# Recognition of an AbiEii/AbiGii family protein by a helical minibinder

Target sequence: MTNKELLKLLDDRGIQFVLIGGTAMQIYNSPRVTHDIDIAIRTLDVDAIIRLMYENNYYLITEVGNSSCSCALSADEADAWVEETRAGAVSFIELETKLLSKKIPHEKIDISTQVDFVFELGIPFTRLMGNARLIELKDTSFYVASPEDLLLLKEQRRDKTEADLLDIQFLKRLIKRKNS

Starting binder, 75 residues: QELTFEETLAYIPYGMPTLDAQILETKYAIRQYKKNGGTPEQIAALKALLAELEAQAEADFQEFEKDFKKKRGLQ

Computed backbone of the complex, before any changes:
């Protein structure tokens, strides 16, 4: 499904969420292009999210290898994996057909369908939502994390990518201009 | 370092920075004790902690949402 359809599905199910990551950066006019979507949720909603995603032919990625990914085959297996690994975030990819084997070659994965849910934020979800900007479109609305909280989330990452470092610099400049 | 059960039960509410982290760590602990021969009493105590943490997180969000709607003029 499209990202717009996904966000509407979350809203229809009463799941509280805030957009973060690269899609949130684009709302603040970052020039960097991203294809995946990063969504902050409450830990209380993790089980509901996993069930919802498996109902819609999304599969949780458990490992990214050199030539293939591994996925959990069911919602129950995905729940177990999250608890066993102490995961604070999960990635899903949409598949056309039911997955029968855990390993999927990279060439069969459409990375543009990747959806990330983040629930270990290092700050309370209520802080993130309380500071969030409401974005109103014609027939929908959603919350986007503040530049200050986006910066905090990016600075907390251990293995920062080059994209993370660029985003940090962009956010620092944005915050400085806001306060001057 | 491996913690005793009593140390594990005490660490979660005081050693983790957010309710979300405490909930995740408690879920992990329940799974580990089930896998590694934890007693029914130990597992029940961790499940009770989990229920308490989840109830607190829901109560905190409901209190936040009430104030959040008020500040935005949504009633």
């Amino acid at each position: 499904m499209t990202n717009k359809e996904l966000l509407k599905l979350l809203d229809d199910r009463g799941i509280q969420f805030v957009l973060i990551g690269g899609t949130a950066m684009q709302i603040y006019n970052s020039p960097r292009v991203t294809h995946d979507i990063d969504i902050a949720i409450r830990t209380l909603d993790v089980d509901a999210i996993i069930r919802l995603m498996y109902e819609n032919n999304y599969y949780l990625i458990t490992e990214v290898g050199n030539s293939s990914c591994s996925c959990a085959l069911s919602a129950d297996e995905a729940d177990a994996w999250v608890e066993e690994t102490r995961a604070g975030a999960v990635s899903f990819i949409e598949l056309e057909t039911k997955l029968l084997s855990k390993k999927i070659p990279h060439e069969k994965i459409d990375i543009s369908t990747q959806v990330d849910f983040v629930f270990e934020l290092g700050i309370p979800f209520t802080r993130l939502m309380g500071n969030a900007r409401l974005i109103e479109l014609k027939d929908t609305s959603f919350y986007v994390a503040s530049p200050e909280d986006l910066l905090l989330l990016k600075e907390q990452r251990r293995d920062k990518t080059e994209a993370d470092l660029l985003d940090i610099q962009f956010l620092k400049r944005l915050i400085k201009r806001k306060n001057s | 370092q491996e913690l005793t059960f009593e140390e594990t039960l005490a660490y979660i509410p005081y050693g983790m920075p957010t309710l979300d982290a405490q909930i995740l760590e408690t879920k992990y602990a329940i799974r580990q004790y089930k896998k590694n021969g934890g007693t029914p009493e130990q597992i029940a105590a961790l499940k009770a902690l989990l229920a308490e943490l989840e109830a607190q997180a829901e109560a905190d969000f409901q209190e936040f949402e009430k104030d959040f709607k008020k500040k935005r003029g949504l009633q």

The target is a Spirochaetota nucleotidyl transferase of the AbiEii/AbiGii toxin family. Binder helix 2 initially lies against target T43 and a charged stretch containing E83, E84 and R86. Helix 3 runs past target L44 and R42 to a patch formed by F125, T126, M129, G130 and Y143.

All structures and binding effects described here are inferred by computation, not observed. Each candidate is made from, and compared with, the parent sequence, meaning the best design so far. Replacements always refer to the binder.

## 1. Y14E + L24M + E65M + R72H

Here Y14E + L24M + E65M + R72H raises predicted binding. On helix 3, E65 only grazes target Q16, whereas M65 rests on target M129, plausibly extending a hydrophobic patch. M24 keeps the leucine's contact with target T43 but loses F119, and neither E14 nor H72 has a steady partner. Binder K27 also gains a salt bridge to target D47. No single replacement can take the credit, and all four carry forward.

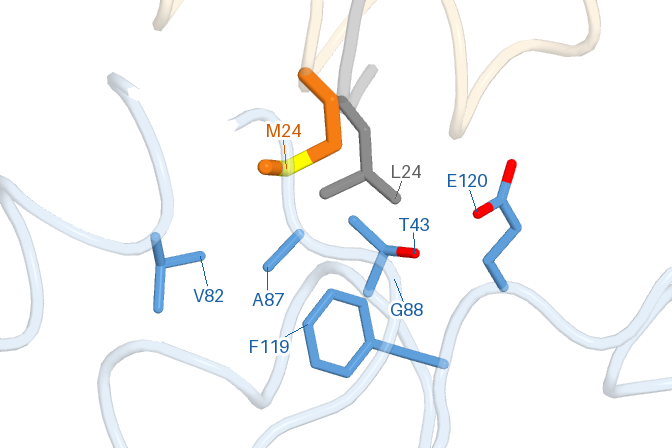
L24M near target T43, F119 and E120, with the old side chain gray, the new one orange and target residues blue. Throughout, dashed lines are the polar contacts of just the one model drawn; the text counts only contacts that most of the models share.

## 2. Y11A + A57G

With Y11A + A57G, predicted binding goes up. Position 11, on helix 1, makes no steady contact either way. Removing the methyl group at 57 leaves helix 3 only brushing target L44, while binder I23 now packs against that leucine. Glycine usually destabilizes a helix, but here it may let the partners settle differently. This candidate becomes the parent sequence.

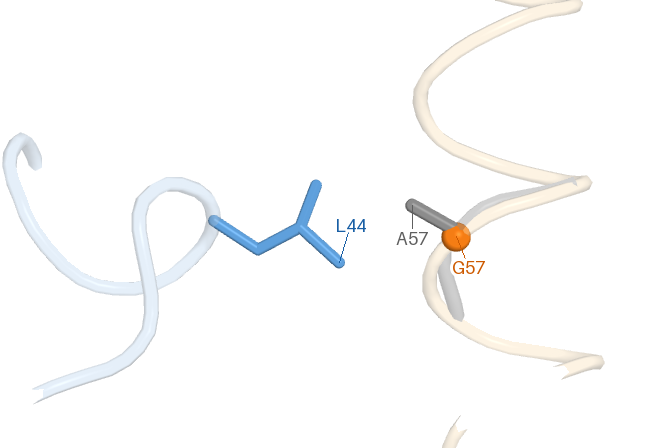
A57G beside target L44.

## 3. E25T + G57S + F68H

E25T + G57S + F68H weakens predicted affinity. T25 reduces a salt bridge with target R86 to a hydrogen bond. H68 hydrogen-bonds to target Y143 but gives up the phenylalanine's packing on M129 and G130. S57 touches target L44, while binder I23 loses it. The new polar contacts seem poor compensation, and the parent sequence stands.

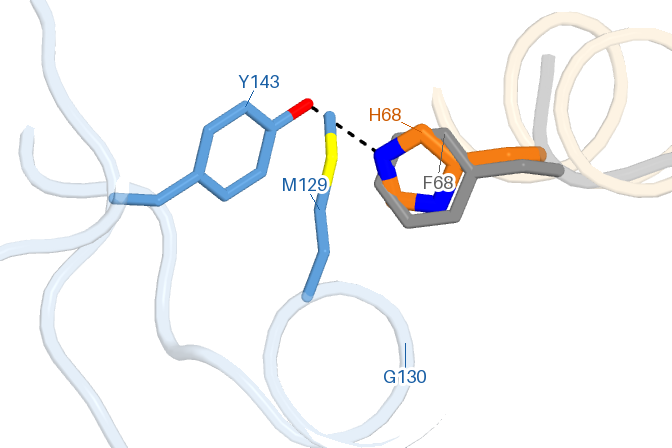
F68H with target M129, G130 and Y143.

## 4. K35E + G57A + M65Q + F68L

The K35E + G57A + M65Q + F68L variant is predicted to be an impaired binder. E35 brings a negative charge close to target E84. Q65 trades packing on target M129 for a hydrogen bond to Q16, and the smaller L68 keeps M129 but loses G130 and Y143. With alanine back at 57, binder I23 again leaves target L44. Repulsion and thinner hydrophobic cover may both contribute.

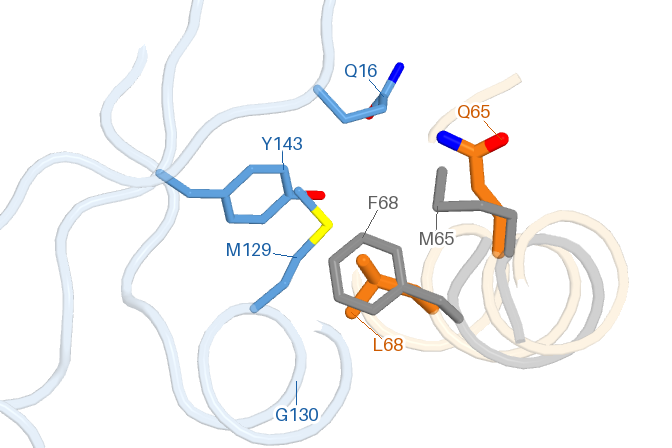
F68L and M65Q with target Q16, M129, G130 and Y143.

## 5. K27Q + E54I

The modelled grip of the K27Q + E54I variant loosens sharply, and no reliable bound arrangement emerges. In the parent sequence, K27 pairs with target D47 and lies against E83, while E54 rests on target L44. Neutral glutamine cannot form that salt bridge, a plausible cost, although the isoleucine may share responsibility.

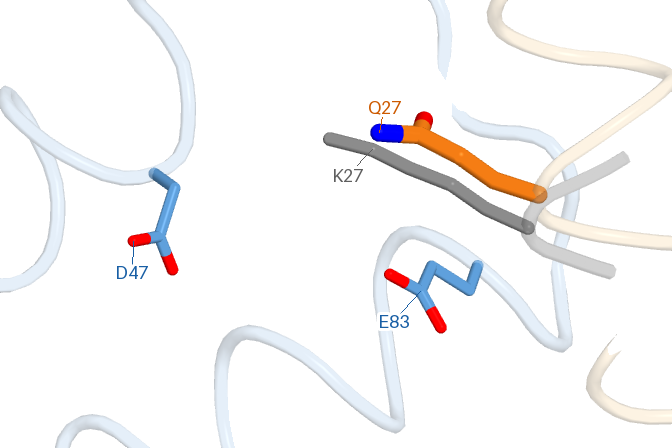
K27Q with target D47 and E83.

## 6. T8V + L74Q

Predicted binding by the T8V + L74Q variant trails that of the parent sequence. Position 8 has no steady target contact as either residue, and Q74, in the terminal loop, loses only a glancing touch on target Y143. The contacts do little to explain the decline.

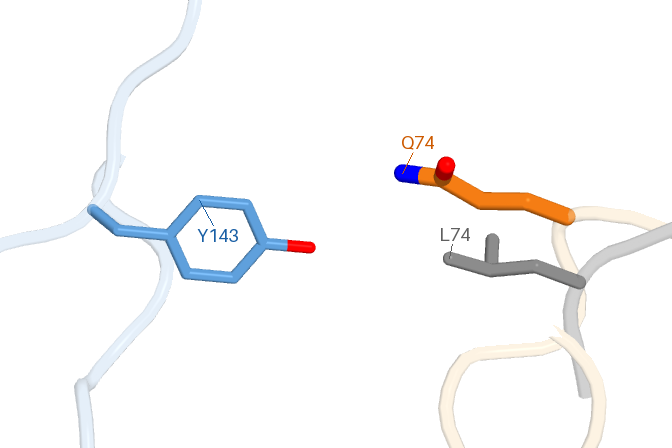
L74Q near target Y143.

## 7. K27E + F64L + L74E

Here K27E + F64L + L74E greatly lowers predicted binding, leaving the binder without a dependable placement. Glutamate at 27 would face acidic target D47 and E83, which suit the original lysine. Leucine offers less surface than the F64 ring that covers target T126, M129 and G130. Both are likelier liabilities than the change at peripheral position 74.

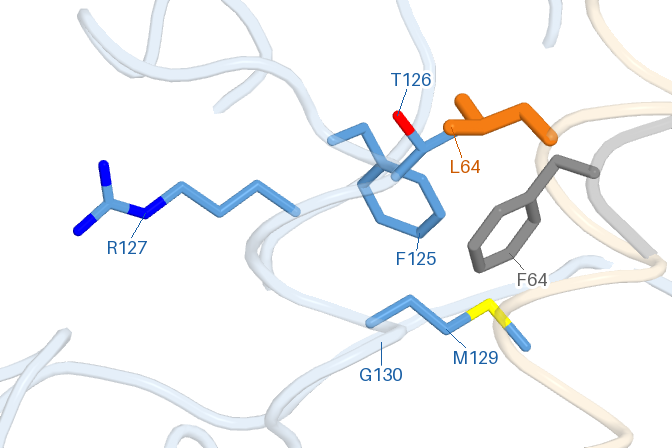
F64L laid onto the parent sequence's pose, with target F125, T126, M129 and G130.

## 8. A11K + A48E + E54K + F61E

With A11K + A48E + E54K + F61E, predicted binding goes down steeply. F61 normally nestles among target Q16, R42, F125, T126 and M129. Glutamate keeps Q16 and forms a salt bridge with R42, but abandons the rest, and binder M65 also loses target M129. K54 exchanges target L44 for a salt bridge to D47, while positions 11 and 48 stay out of contact. The added ion pairs apparently cannot make up for lost packing.

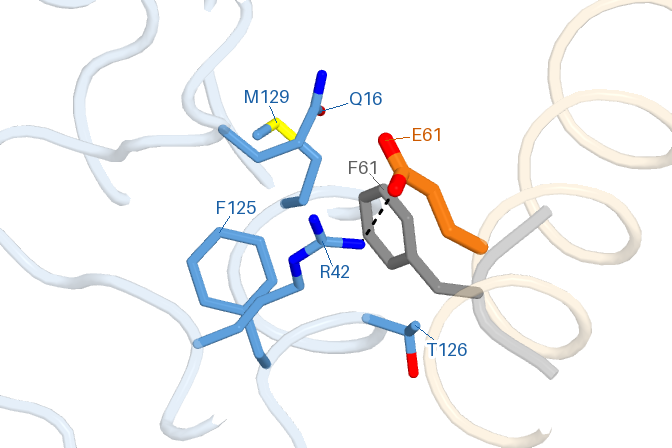
F61E with target Q16, R42, F125, T126 and M129.

## 9. E25R + Y28R + R31K + E54D

E25R + Y28R + R31K + E54D severely weakens predicted affinity, and the complex cannot be modelled with confidence. In the parent sequence, E25 pairs with target R86, Y28 lies across target E84 and R86, and R31 pairs with target E83. Arginines at 25 and 28 would crowd positive charge around target R86. That repulsion could be decisive, but the milder replacements at 31 and 54 are not tested separately.

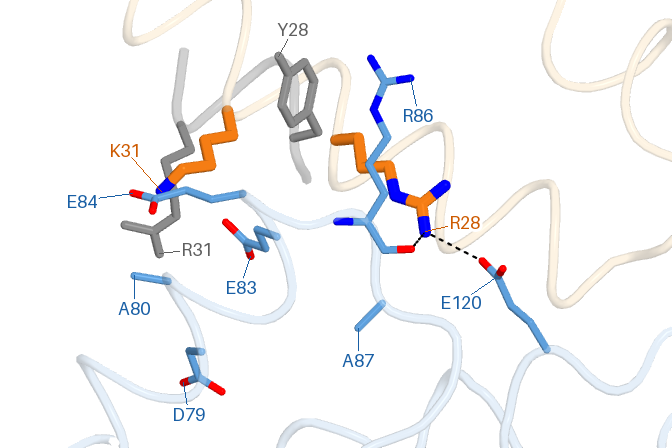
R31K and Y28R with target A80, E83, E84 and R86.

## 10. Y28Q + E58W + F61E

The Y28Q + E58W + F61E variant is predicted to be a heavily impaired binder, with no trustworthy docking position. It removes the aromatic rings at 28 and 61, along with the salt bridge from E58 to target R42. Tryptophan restores bulk to helix 3, but at a position whose partner is charged.

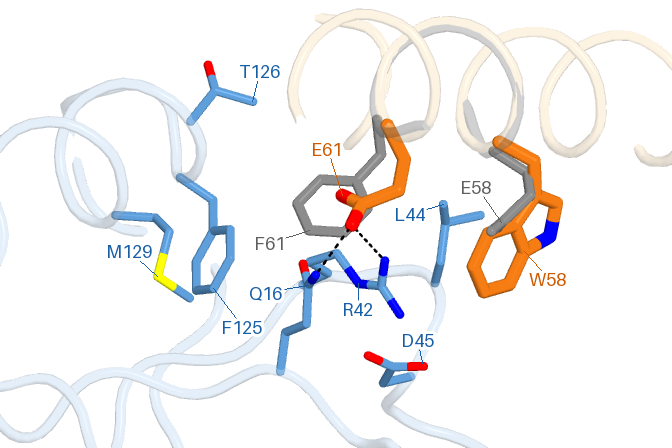
F61E and E58W with target R42, L44, F125 and M129.

## 11. T8V + K66E

The computed grip of the T8V + K66E variant loosens. Neither position steadily touches the target before or after, so the contacts offer no explanation. T8V also appears in candidate 6, which makes it suspect, though it is never tried alone.

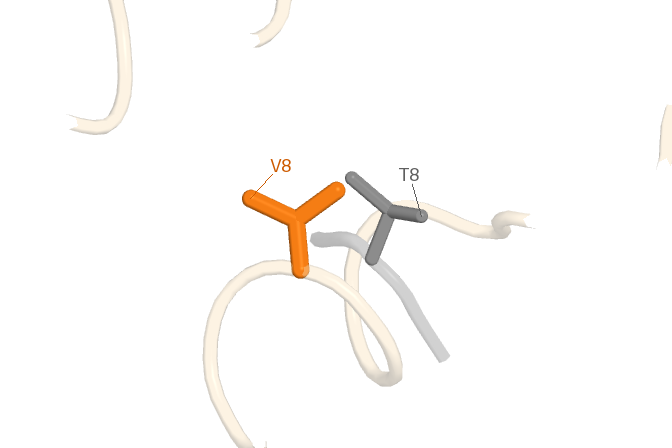
T8V, with no target residue close enough to be drawn.

## 12. P13I + Q42E + D67E

Predicted binding by the P13I + Q42E + D67E variant surpasses that of the parent sequence. None of these positions makes a steady target contact, old or new. Isoleucine suits a helix better than proline, and glutamate better than aspartate, so the benefit may lie in the binder's own fold. All three replacements carry forward.

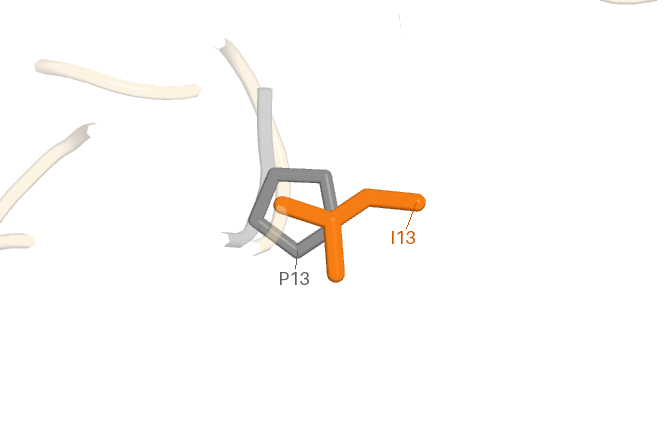
P13I, with no target residue near enough to show.

## 13. Y28G + R31W + E54R + F64Y

Here Y28G + R31W + E54R + F64Y lowers predicted binding by a large margin. G28 loses the tyrosine's packing on target E84 and R86. W31 still covers target A80, E83 and E84 but cannot form arginine's salt bridge. Y64 hydrogen-bonds to the backbone of target T126 while losing M129 and G130, and binder F68 slips off target M129 and Y143. R54 gains a salt bridge to target D47, yet the losses along both helices appear to outweigh it.

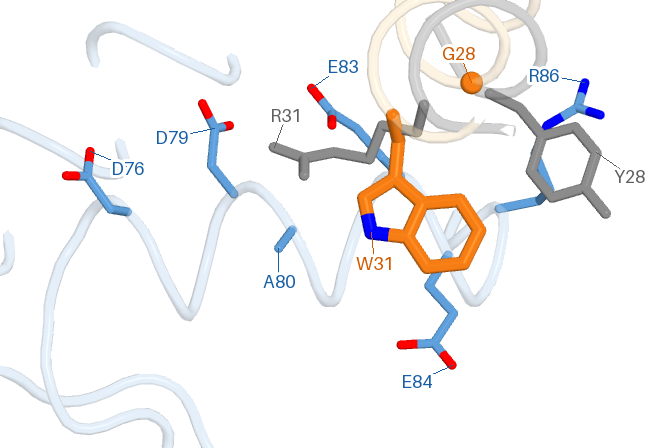
R31W and Y28G with target A80, E83, E84 and R86.

## 14. A10K + E54K + G57K

With A10K + E54K + G57K, predicted binding falls far. K10 has no steady partner. K54 and K57 both pack on target L44, and K54 pairs with target D47. Meanwhile helix 2 loses the hydrogen bond from D20 to target T43, the packing of M24 on T43, and that of I23 on L44. The long lysines may crowd this region and displace the neighbouring helix.

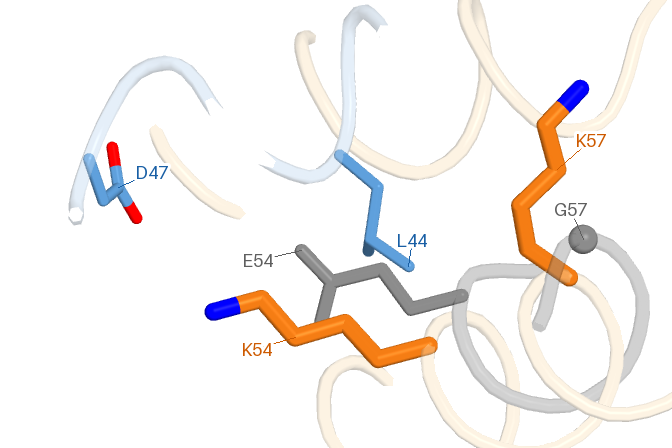
E54K and G57K with target L44 and D47.

## 15. E25T + F61E + F68W

E25T + F61E + F68W greatly weakens predicted affinity and leaves the binding mode unresolved. The salt bridge from E25 to target R86 is forfeited, and charge again replaces the ring at 61. These changes recur from earlier weakened candidates, so little can be concluded about how tryptophan at 68 suits target M129, G130 and Y143.

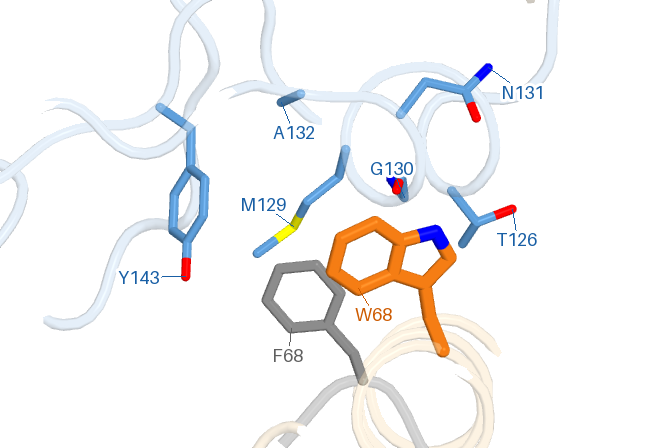
F68W laid onto the parent sequence's pose, with target M129, G130 and Y143.

## 16. E25L + E58N

The E25L + E58N variant is predicted to be a much poorer binder, with no credible bound geometry. Both replacements neutralize a glutamate that pairs with a target arginine: E25 with R86, and E58 with R42. At least one of these glutamates therefore seems important.

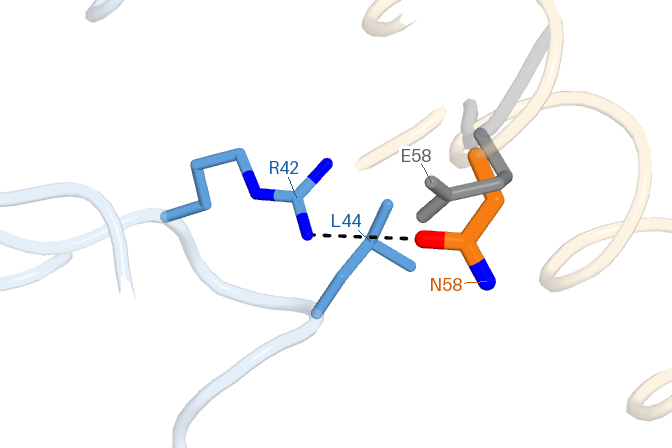
E58N with target R42 and L44.

## What the target asks of a binder

The best design is candidate 12, which also carries the replacements of candidates 1 and 2. It is predicted to bind far better than the starting design, through a confidently modelled interface.

Final sequence: QELTFEETLAAIIEGMPTLDAQIMETKYAIRQYKKNGGTPEEIAALKALLAELEAQGEADFQEFMKEFKKKHGLQ

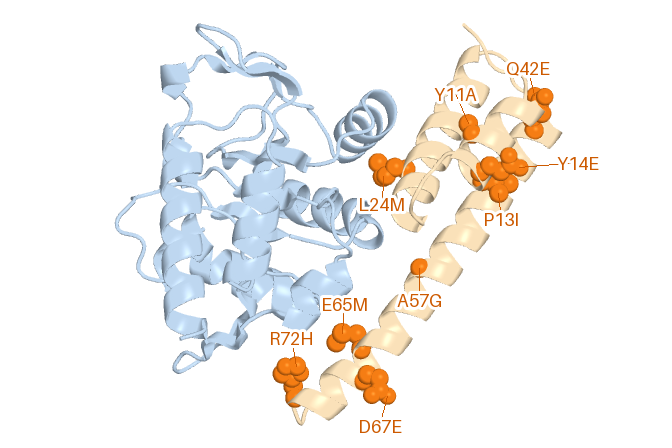
The final complex, with the target pale blue, the binder pale orange and side chains that differ from the start as orange spheres.

Because every candidate combines replacements, individual preferences remain inferences. On helix 3, the predictions favor phenylalanines at 61, 64 and 68, with M65 alongside, covering the target patch from F125 and M129 to Y143. Around this patch they favor matched charges: E58 for target R42 and, on helix 2, E25 for target R86, K27 for target D47 and R31 for target E83. Y28 supplies a flat ring over target E84 and R86.

Near target T43 and L44, the favored arrangement has D20 as a hydrogen-bonding partner, nonpolar I23 and M24, glutamate at 54 and glycine at 57. The predictions discourage charge at 61, acids at 27 or 35, long basic side chains at 54 or 57, and trading established packing for a new hydrogen bond or salt bridge.